# Mutating a nanobody against a ParE-like toxin

Our target was a ParE-like toxin domain-containing protein from Nitrospirillum amazonense.

Target sequence: MQSRATKGFWRLYRQLPRNIRKSAKRAYVMWKMDPQYAALHFKRLNTKEPMYSIRVGLHYRALGLFEGDTIYWFWIGTHADYDTLIR

Starting nanobody, numbered sequentially rather than by an antibody scheme: QVQLVESGGGLVQAGDSLRLSCAASGRTSSIRAMAWFRQAPGKEREFVAAINLKDGSTYYADSVRGRFTISKDNAKNTVNLRMNSLKSEDTAIYYCAAARFFIGVIITLGLLWDYWGQGTQVTVSS

The predicted pose of the binder on its target:
Amino acid sequence: MQSRATKGFWRLYRQLPRNIRKSAKRAYVMWKMDPQYAALHFKRLNTKEPMYSIRVGLHYRALGLFEGDTIYWFWIGTHADYDTLIR
Amino acid sequence: QVQLVESGGGLVQAGDSLRLSCAASGRTSSIRAMAWFRQAPGKEREFVAAINLKDGSTYYADSVRGRFTISKDNAKNTVNLRMNSLKSEDTAIYYCAAARFFIGVIITLGLLWDYWGQGTQVTVSS
Repeated sequence: MQSRATKGFWRLYRQLPRNIRKSAKRAYVMWKMDPQYAALHFKRLNTKEPMYSIRVGLHYRALGLFEGDTIYWFWIGTHADYDTLIR
Repeated sequence: QVQLVESGGGLVQAGDSLRLSCAASGRTSSIRAMAWFRQAPGKEREFVAAINLKDGSTYYADSVRGRFTISKDNAKNTVNLRMNSLKSEDTAIYYCAAARFFIGVIITLGLLWDYWGQGTQVTVSS
């Protein structure tokens, strides 16, 4: 499984606190090694689009869209913002 | 890479109509969504309208619903915004945006759109 990120994802990423950016990097490294690692909570959402979520530290989430053999990360933010987006 | 160029802005009077166009060039086969945003002086950029390029579905901000129409030109990677019954509150720089994916949960969030035009000024005088 390949991984890419959209320009929008990087704009959001650059706005994160430094410790959260470090947590995102660790989550990505772990996801590359084993997407099924339990602490990641990598899961398919109940949406029309093939959308997946992943945990970034305790209070953040990232969203990706699966197409072909590639996941495209398009959003990262707080758990609260995630709940507002997904409702 | 994708480039977006807006045209059609100008100075008009309240009640007038205008038509904005946004031409996309470059690697346009990868784009599935286009939108219009606007930014008035001293205000945040706000969503205006979006179109799914694959199925033609459209979405509008409440402030423009019924007055503005977004449409695509199937032959030309071009998206238009027909603005009717213009008000002074519509005065803004209008930006075209494009994205690889049409993702409903983020459609109004300007920060998440991949490509942006330079903008075209629309001024509505009373």

Every structure and binding change here was predicted by computer, not measured at the bench.

## V105L/L109I

The first mutant changed two residues in the binder's CDR3. Val105 grazed target Met51 and Leu85, while Leu109 only grazed Leu85.

The thing to note about V105L/L109I: it improved predicted affinity, and it became the baseline. Leu105 now packed against target Met51, whereas Ile109 stayed peripheral. Leucine's longer reach plausibly helped, though the two mutations were not separated.

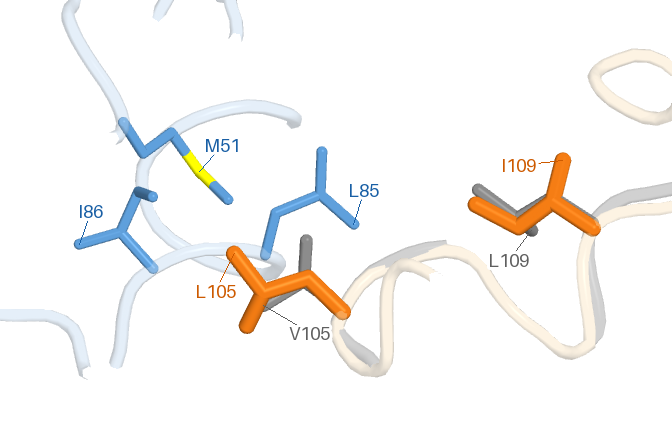
V105L/L109I, with old side chains in gray, new ones in orange, and target Met51, Leu85 and Ile86 in blue. These views use one predicted model apiece and draw its polar contacts as dashes; the text follows the consensus of the predictions, so the two can differ.

## I31L/I106T/L112Q

Binder Ile31, in CDR1, had no lasting contact. In CDR3, Ile106 rested on target Phe74 and Leu85, and Leu112 on Gly8 and Leu12 of a target helix.

The binder with I31L/I106T/L112Q was a weaker predicted hit than the baseline and was dropped. Thr106 added target Trp75, Gln112 hydrogen-bonded to the target's Phe74 backbone, and binder Phe101 reached target Thr6. However, binder Arg100 and Phe101 lost target Glu67, and binder Asp114 lost its hydrogen bond to target Lys7. Those losses may have outweighed the gains, but no single mutation could be blamed.

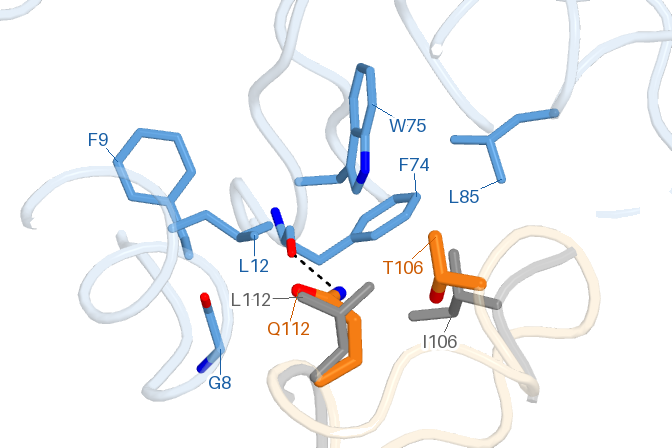
L112Q and I106T beside target Gly8, Leu12, Phe74, Trp75 and Leu85.

## K54R/W113Y

Next came binder Lys54, a CDR2 residue without a steady partner, and Trp113 in CDR3, which made a backbone hydrogen bond to target Arg11.

The takeaway for K54R/W113Y was that predicted binding deteriorated, so the baseline stood. The mutant could not be placed reliably on the target, leaving no contacts to explain why.

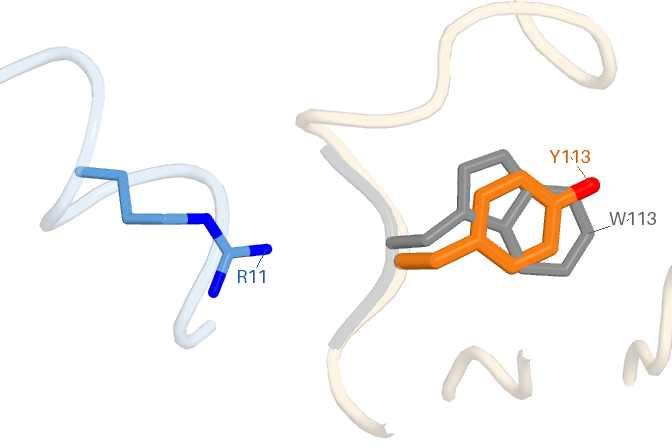
W113Y beside target Arg11.

## K54R/L112Q

This mutant again changed the noncontacting Lys54, now alongside binder Leu112, which lay against target Gly8 and Leu12.

The model said K54R/L112Q greatly weakened the interface, and it was set aside. No trustworthy arrangement emerged. Both mutations had so far appeared only in combinations, so their separate effects remained unknown.

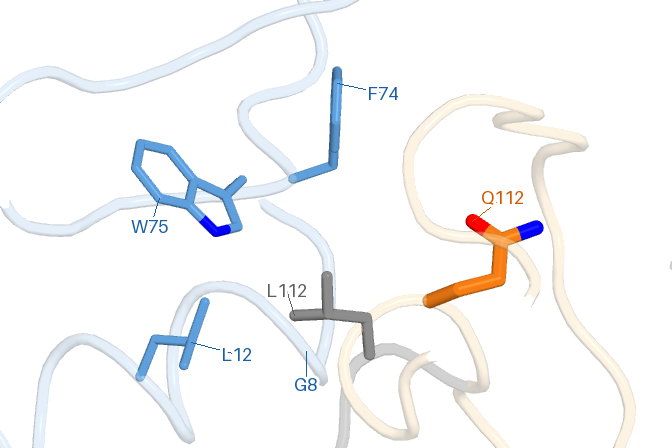
L112Q, overlaid on the earlier design's pose, with target Gly8, Leu12, Phe74 and Trp75.

## I106T/G110P/W113Y

Within CDR3, Ile106 sat on target Phe74 and Leu85, Gly110 had no regular contact, and Trp113 had its backbone bond to target Arg11.

Here was the call for I106T/G110P/W113Y: predicted binding was up, giving us a new baseline. Thr106 added target Trp75, while Tyr113 only brushed Arg11. Binder Phe101 gained target Thr6 and Phe74, and binder Ile103 gained Leu65, although binder Arg100 let go of target Glu67 and Tyr72. Pro110 made no steady contact, but proline restricts the backbone and may have settled the loop. The other two mutations had each appeared in weaker mutants, so context seemed to matter.

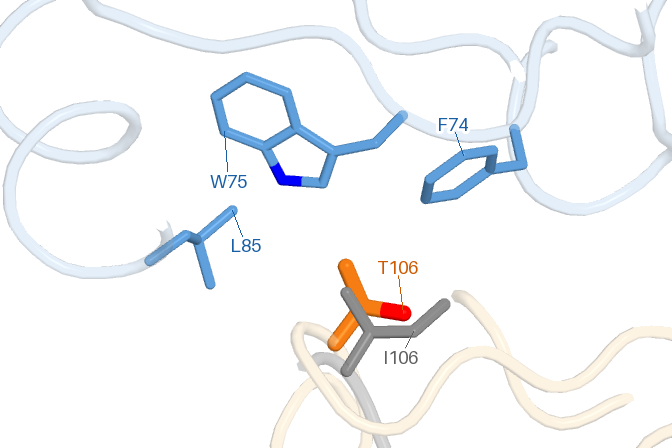
I106T among target Phe74, Trp75 and Leu85.

## F101I/L105F/Y113M

By now binder Phe101, in CDR3, nestled among target Thr6, Leu65, Tyr72 and Phe74. Binder Leu105 leaned on target Met51, and Tyr113 skimmed target Arg11.

The binding call for F101I/L105F/Y113M was a large predicted loss, and the baseline stayed. There was no dependable structure to inspect. Removing the ring at 101 or crowding position 105 could have spoiled the fit.

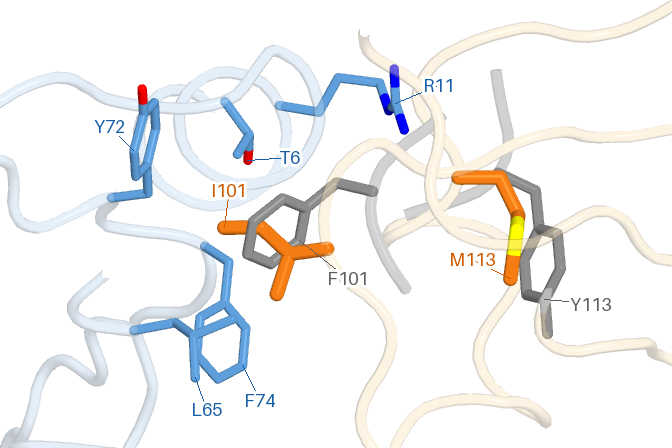
F101I and Y113M with target Thr6, Arg11, Leu65, Tyr72 and Phe74.

## A33G/R100E

Binder Ala33, in CDR1, had no stable contact. Arg100, in CDR3, lay against target Lys7, putting two positive charges close together.

Worth noting for A33G/R100E: computed affinity improved, and both mutations were carried forward. Glu100 formed a salt bridge with target Lys7, binder Leu105 picked up target Leu85, and Gly33 stayed out of contact. Turning repulsion into attraction was the likeliest explanation, although A33G could have contributed indirectly.

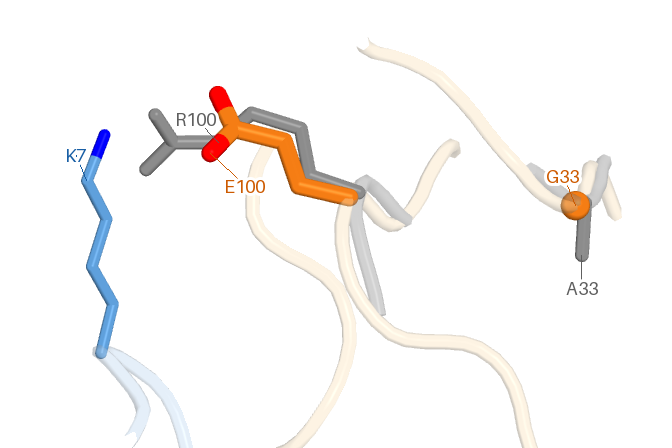
R100E and A33G, shown with target Lys7.

## F101Y/L111T

Binder Phe101 still touched target Thr6, Leu65, Tyr72 and Phe74. Further along CDR3, Leu111 packed against target Arg11 and Leu12 and made a backbone hydrogen bond to Arg11.

With F101Y/L111T, the binder was a far weaker predicted hit than the baseline and was discarded. Its placement was uncertain. Both mutations brought hydroxyl groups to largely nonpolar contacts, where burial without a hydrogen-bond partner may have been costly.

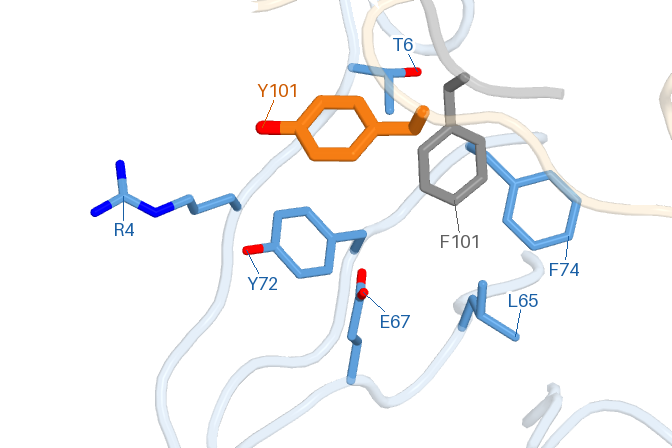
F101Y with target Thr6, Leu65, Glu67, Tyr72 and Phe74.

## L105K/I109L

Binder Leu105 covered target Met51, Leu85 and Ile86, while Ile109 lightly touched target Trp75 and Leu85.

Our takeaway for L105K/I109L: modelled binding deteriorated sharply, and neither mutation was kept. No convincing complex emerged. Since I109L merely restored the starting residue, suspicion fell on lysine's charge meeting a hydrophobic patch.

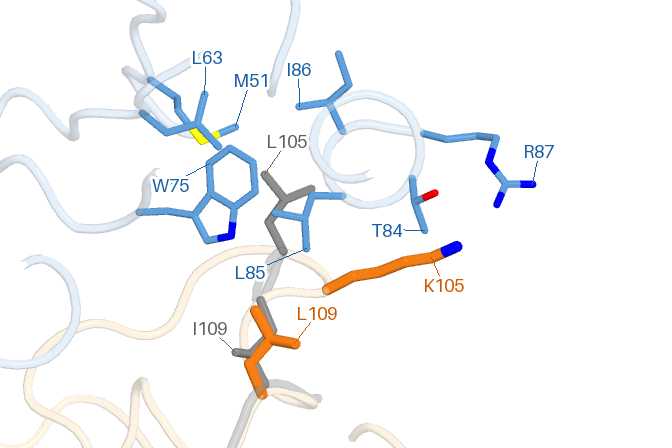
L105K/I109L with target Met51, Leu63, Trp75, Leu85 and Ile86.

## I103V

This single mutation trimmed one carbon from binder Ile103, a CDR3 residue resting on target Phe74.

According to the model, I103V strengthened the interface, and it joined the baseline. Val103 still rested on target Phe74. The credit here was unambiguous, but the contacts did not explain it; perhaps the smaller side chain fitted with less strain.

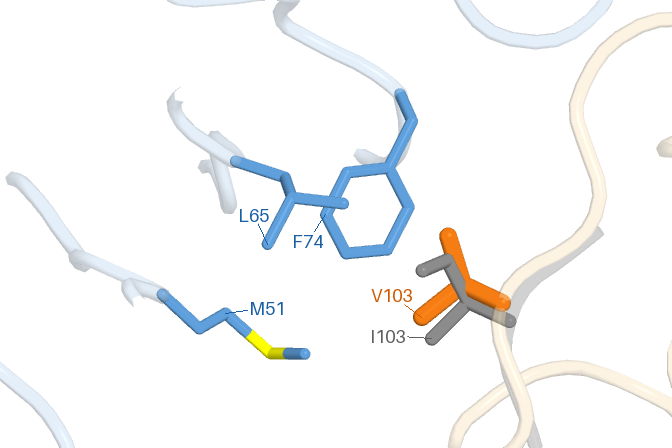
I103V beside target Met51, Leu65 and Phe74.

## V103S/T106V/I109N

Binder Val103 and Thr106 shared target Phe74. Thr106 also packed against target Trp75 and Leu85, which binder Ile109 just reached.

The call for V103S/T106V/I109N was that expected binding went far down, so the baseline held. Ser103 hydrogen-bonded to target Glu49, Val106 kept threonine's partners, Asn109 grazed target Leu12, and binder Asp114 met target Lys7. The new hydrogen bond may have been poor compensation for hydrophobic packing on Phe74, though any of the mutations could have contributed.

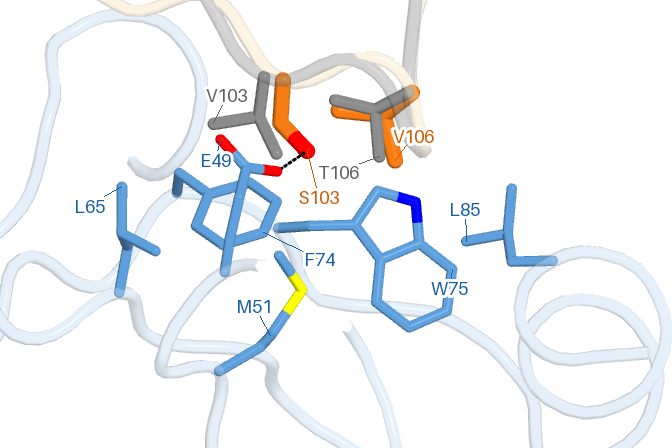
T106V and V103S with target Glu49, Phe74, Trp75 and Leu85.

## M34T/K54R/L112Q

Neither Met34, in CDR1, nor Lys54, in CDR2, consistently touched the target. Binder Leu112 still sat on target Gly8 and Leu12.

For M34T/K54R/L112Q, the predicted binding call was essentially no change, and the baseline remained. Gln112 hydrogen-bonded to the backbone of target Phe74, while Thr34 and Arg54 found no partners. Trading packing for a hydrogen bond may have been roughly even here.

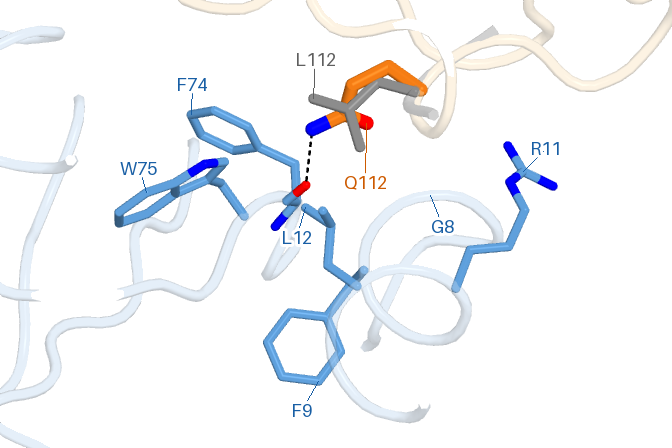
L112Q among target Gly8, Arg11, Leu12, Phe74 and Trp75.

## M34T/I107A/L112Q

This mutant combined the same changes at 34 and 112 with one at Ile107 in CDR3. Of these binder residues, only Leu112 had steady contacts, with target Gly8 and Leu12.

Our note on M34T/I107A/L112Q: predicted affinity improved, making it the baseline. Gln112 bonded to the target's Phe74 backbone and made a backbone hydrogen bond to target Arg11, while binder Tyr113 lost one to Arg11. Thr34 and Ala107 remained out of contact. Comparison with the previous mutant pointed to adding I107A or omitting K54R, presumably acting indirectly.

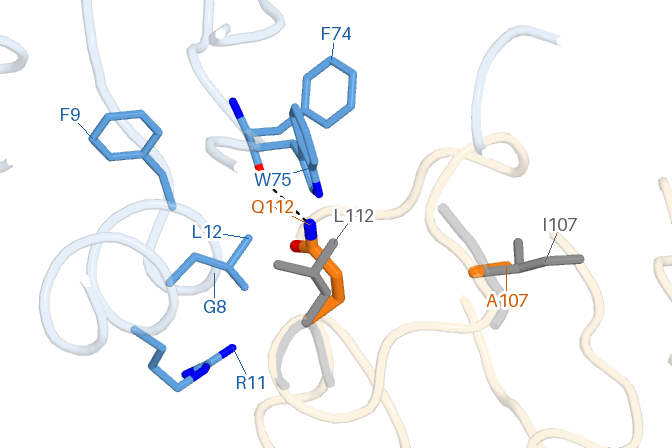
L112Q and I107A with target Gly8, Arg11, Leu12 and Phe74.

## F101W/L105V/Q112F

Binder Phe101 occupied its site among target Thr6, Leu65, Tyr72 and Phe74. Leu105 met target Met51 and Leu85, and Gln112 bonded to target Arg11 and Phe74.

The binder carrying F101W/L105V/Q112F was predicted to be a much weaker hit than the baseline and went no further. Its binding geometry was unresolved. Extra bulk at 101, shorter reach at 105 and loss of the amide at 112 were all possible causes.

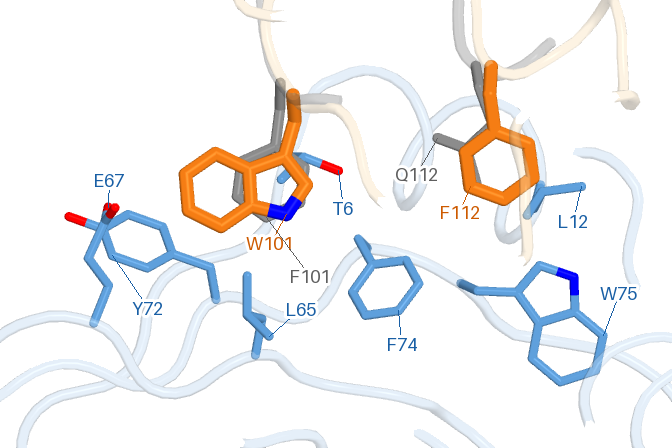
F101W and Q112F with target Thr6, Leu12, Leu65, Tyr72 and Phe74.

## I109V/L111Y

Binder Ile109 skimmed target Leu12, Trp75 and Leu85. Binder Leu111 lay along the target helix at Arg11, Leu12 and Gln15, with a backbone bond to Arg11.

The takeaway from I109V/L111Y was poorer predicted binding, leaving the baseline in place. Val109 brushed only target Leu85. Tyr111 kept the backbone bond but packed only against target Leu12. Binder Tyr113 regained its bond to target Arg11, while Gln112 lost its bond to target Phe74. The bulky ring may have suited the helix less well and shifted its neighbors.

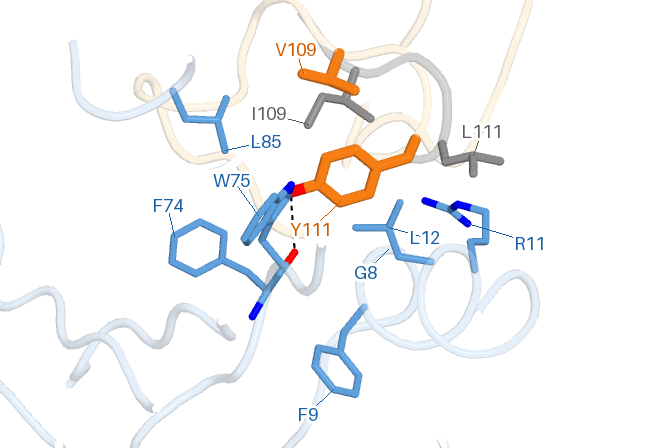
L111Y and I109V with target Arg11, Leu12, Phe74, Trp75 and Leu85.

## F101I/L105D

Here the mutations fell on binder Phe101, against target Thr6, Leu65, Tyr72 and Phe74, and binder Leu105, against target Met51 and Leu85.

The model said F101I/L105D severely weakened the interface, and it was not adopted. Without a reliable pose, we could only infer that losing the ring, placing a charge on a nonpolar patch, or both, did the damage.

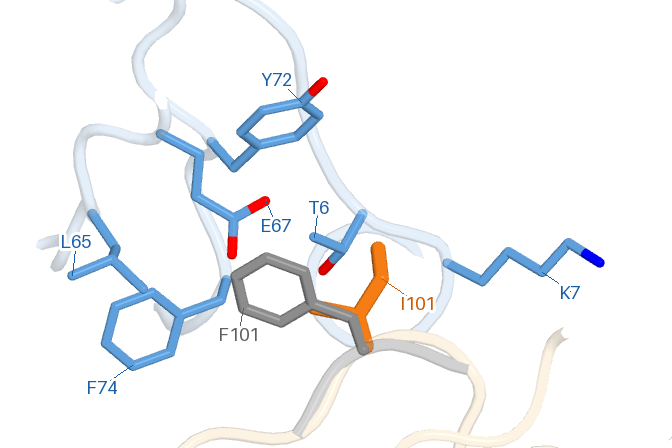
F101I, overlaid on the earlier design's pose, with target Thr6, Leu65, Tyr72 and Phe74.

## A33G/M34T/R100E/I103V/V105L/I106T/I107A/L109I/G110P/L112Q/W113Y

These accumulated mutations made up the best design, which was predicted to bind far better than the start, with a confidently modelled interface.

Final sequence: QVQLVESGGGLVQAGDSLRLSCAASGRTSSIRGTAWFRQAPGKEREFVAAINLKDGSTYYADSVRGRFTISKDNAKNTVNLRMNSLKSEDTAIYYCAAAEFFVGLTATIPLQYDYWGQGTQVTVSS

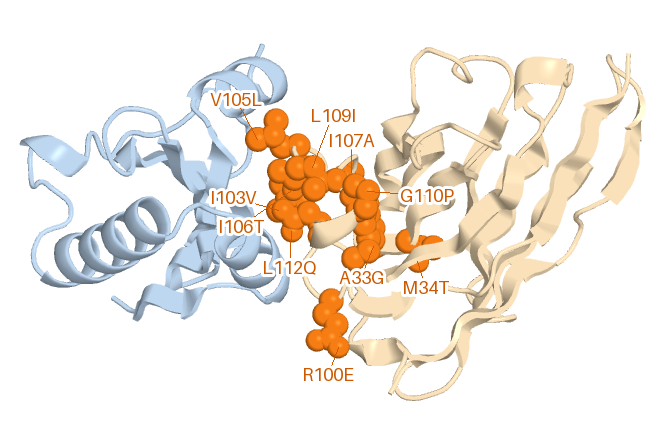
The final complex, with the target in pale blue, the binder in pale orange and side chains that differ from the start as orange spheres.

So what did this target want? The predictions favored a largely hydrophobic CDR3 gathered around target Phe74: phenylalanine at binder position 101, valine over isoleucine at 103, a compact threonine at 106, and leucine at 105 reaching target Met51 and Leu85. Binder Leu111 covered the target helix, and Gln112 hydrogen-bonded to the target backbone, though it accompanied a gain in only one combination.

Around that core, they favored complementary charges: binder Arg32 with target Glu67, binder Glu100 with target Lys7, and binder Asp114 with target Arg11.

They disfavored mutants that replaced Phe101 or Leu111, put a charge at 105, or made 103 and 109 polar. Those warnings all came from combined mutations, but together they argued for keeping the core snug and mostly nonpolar, with charges only where the target offered an opposite one.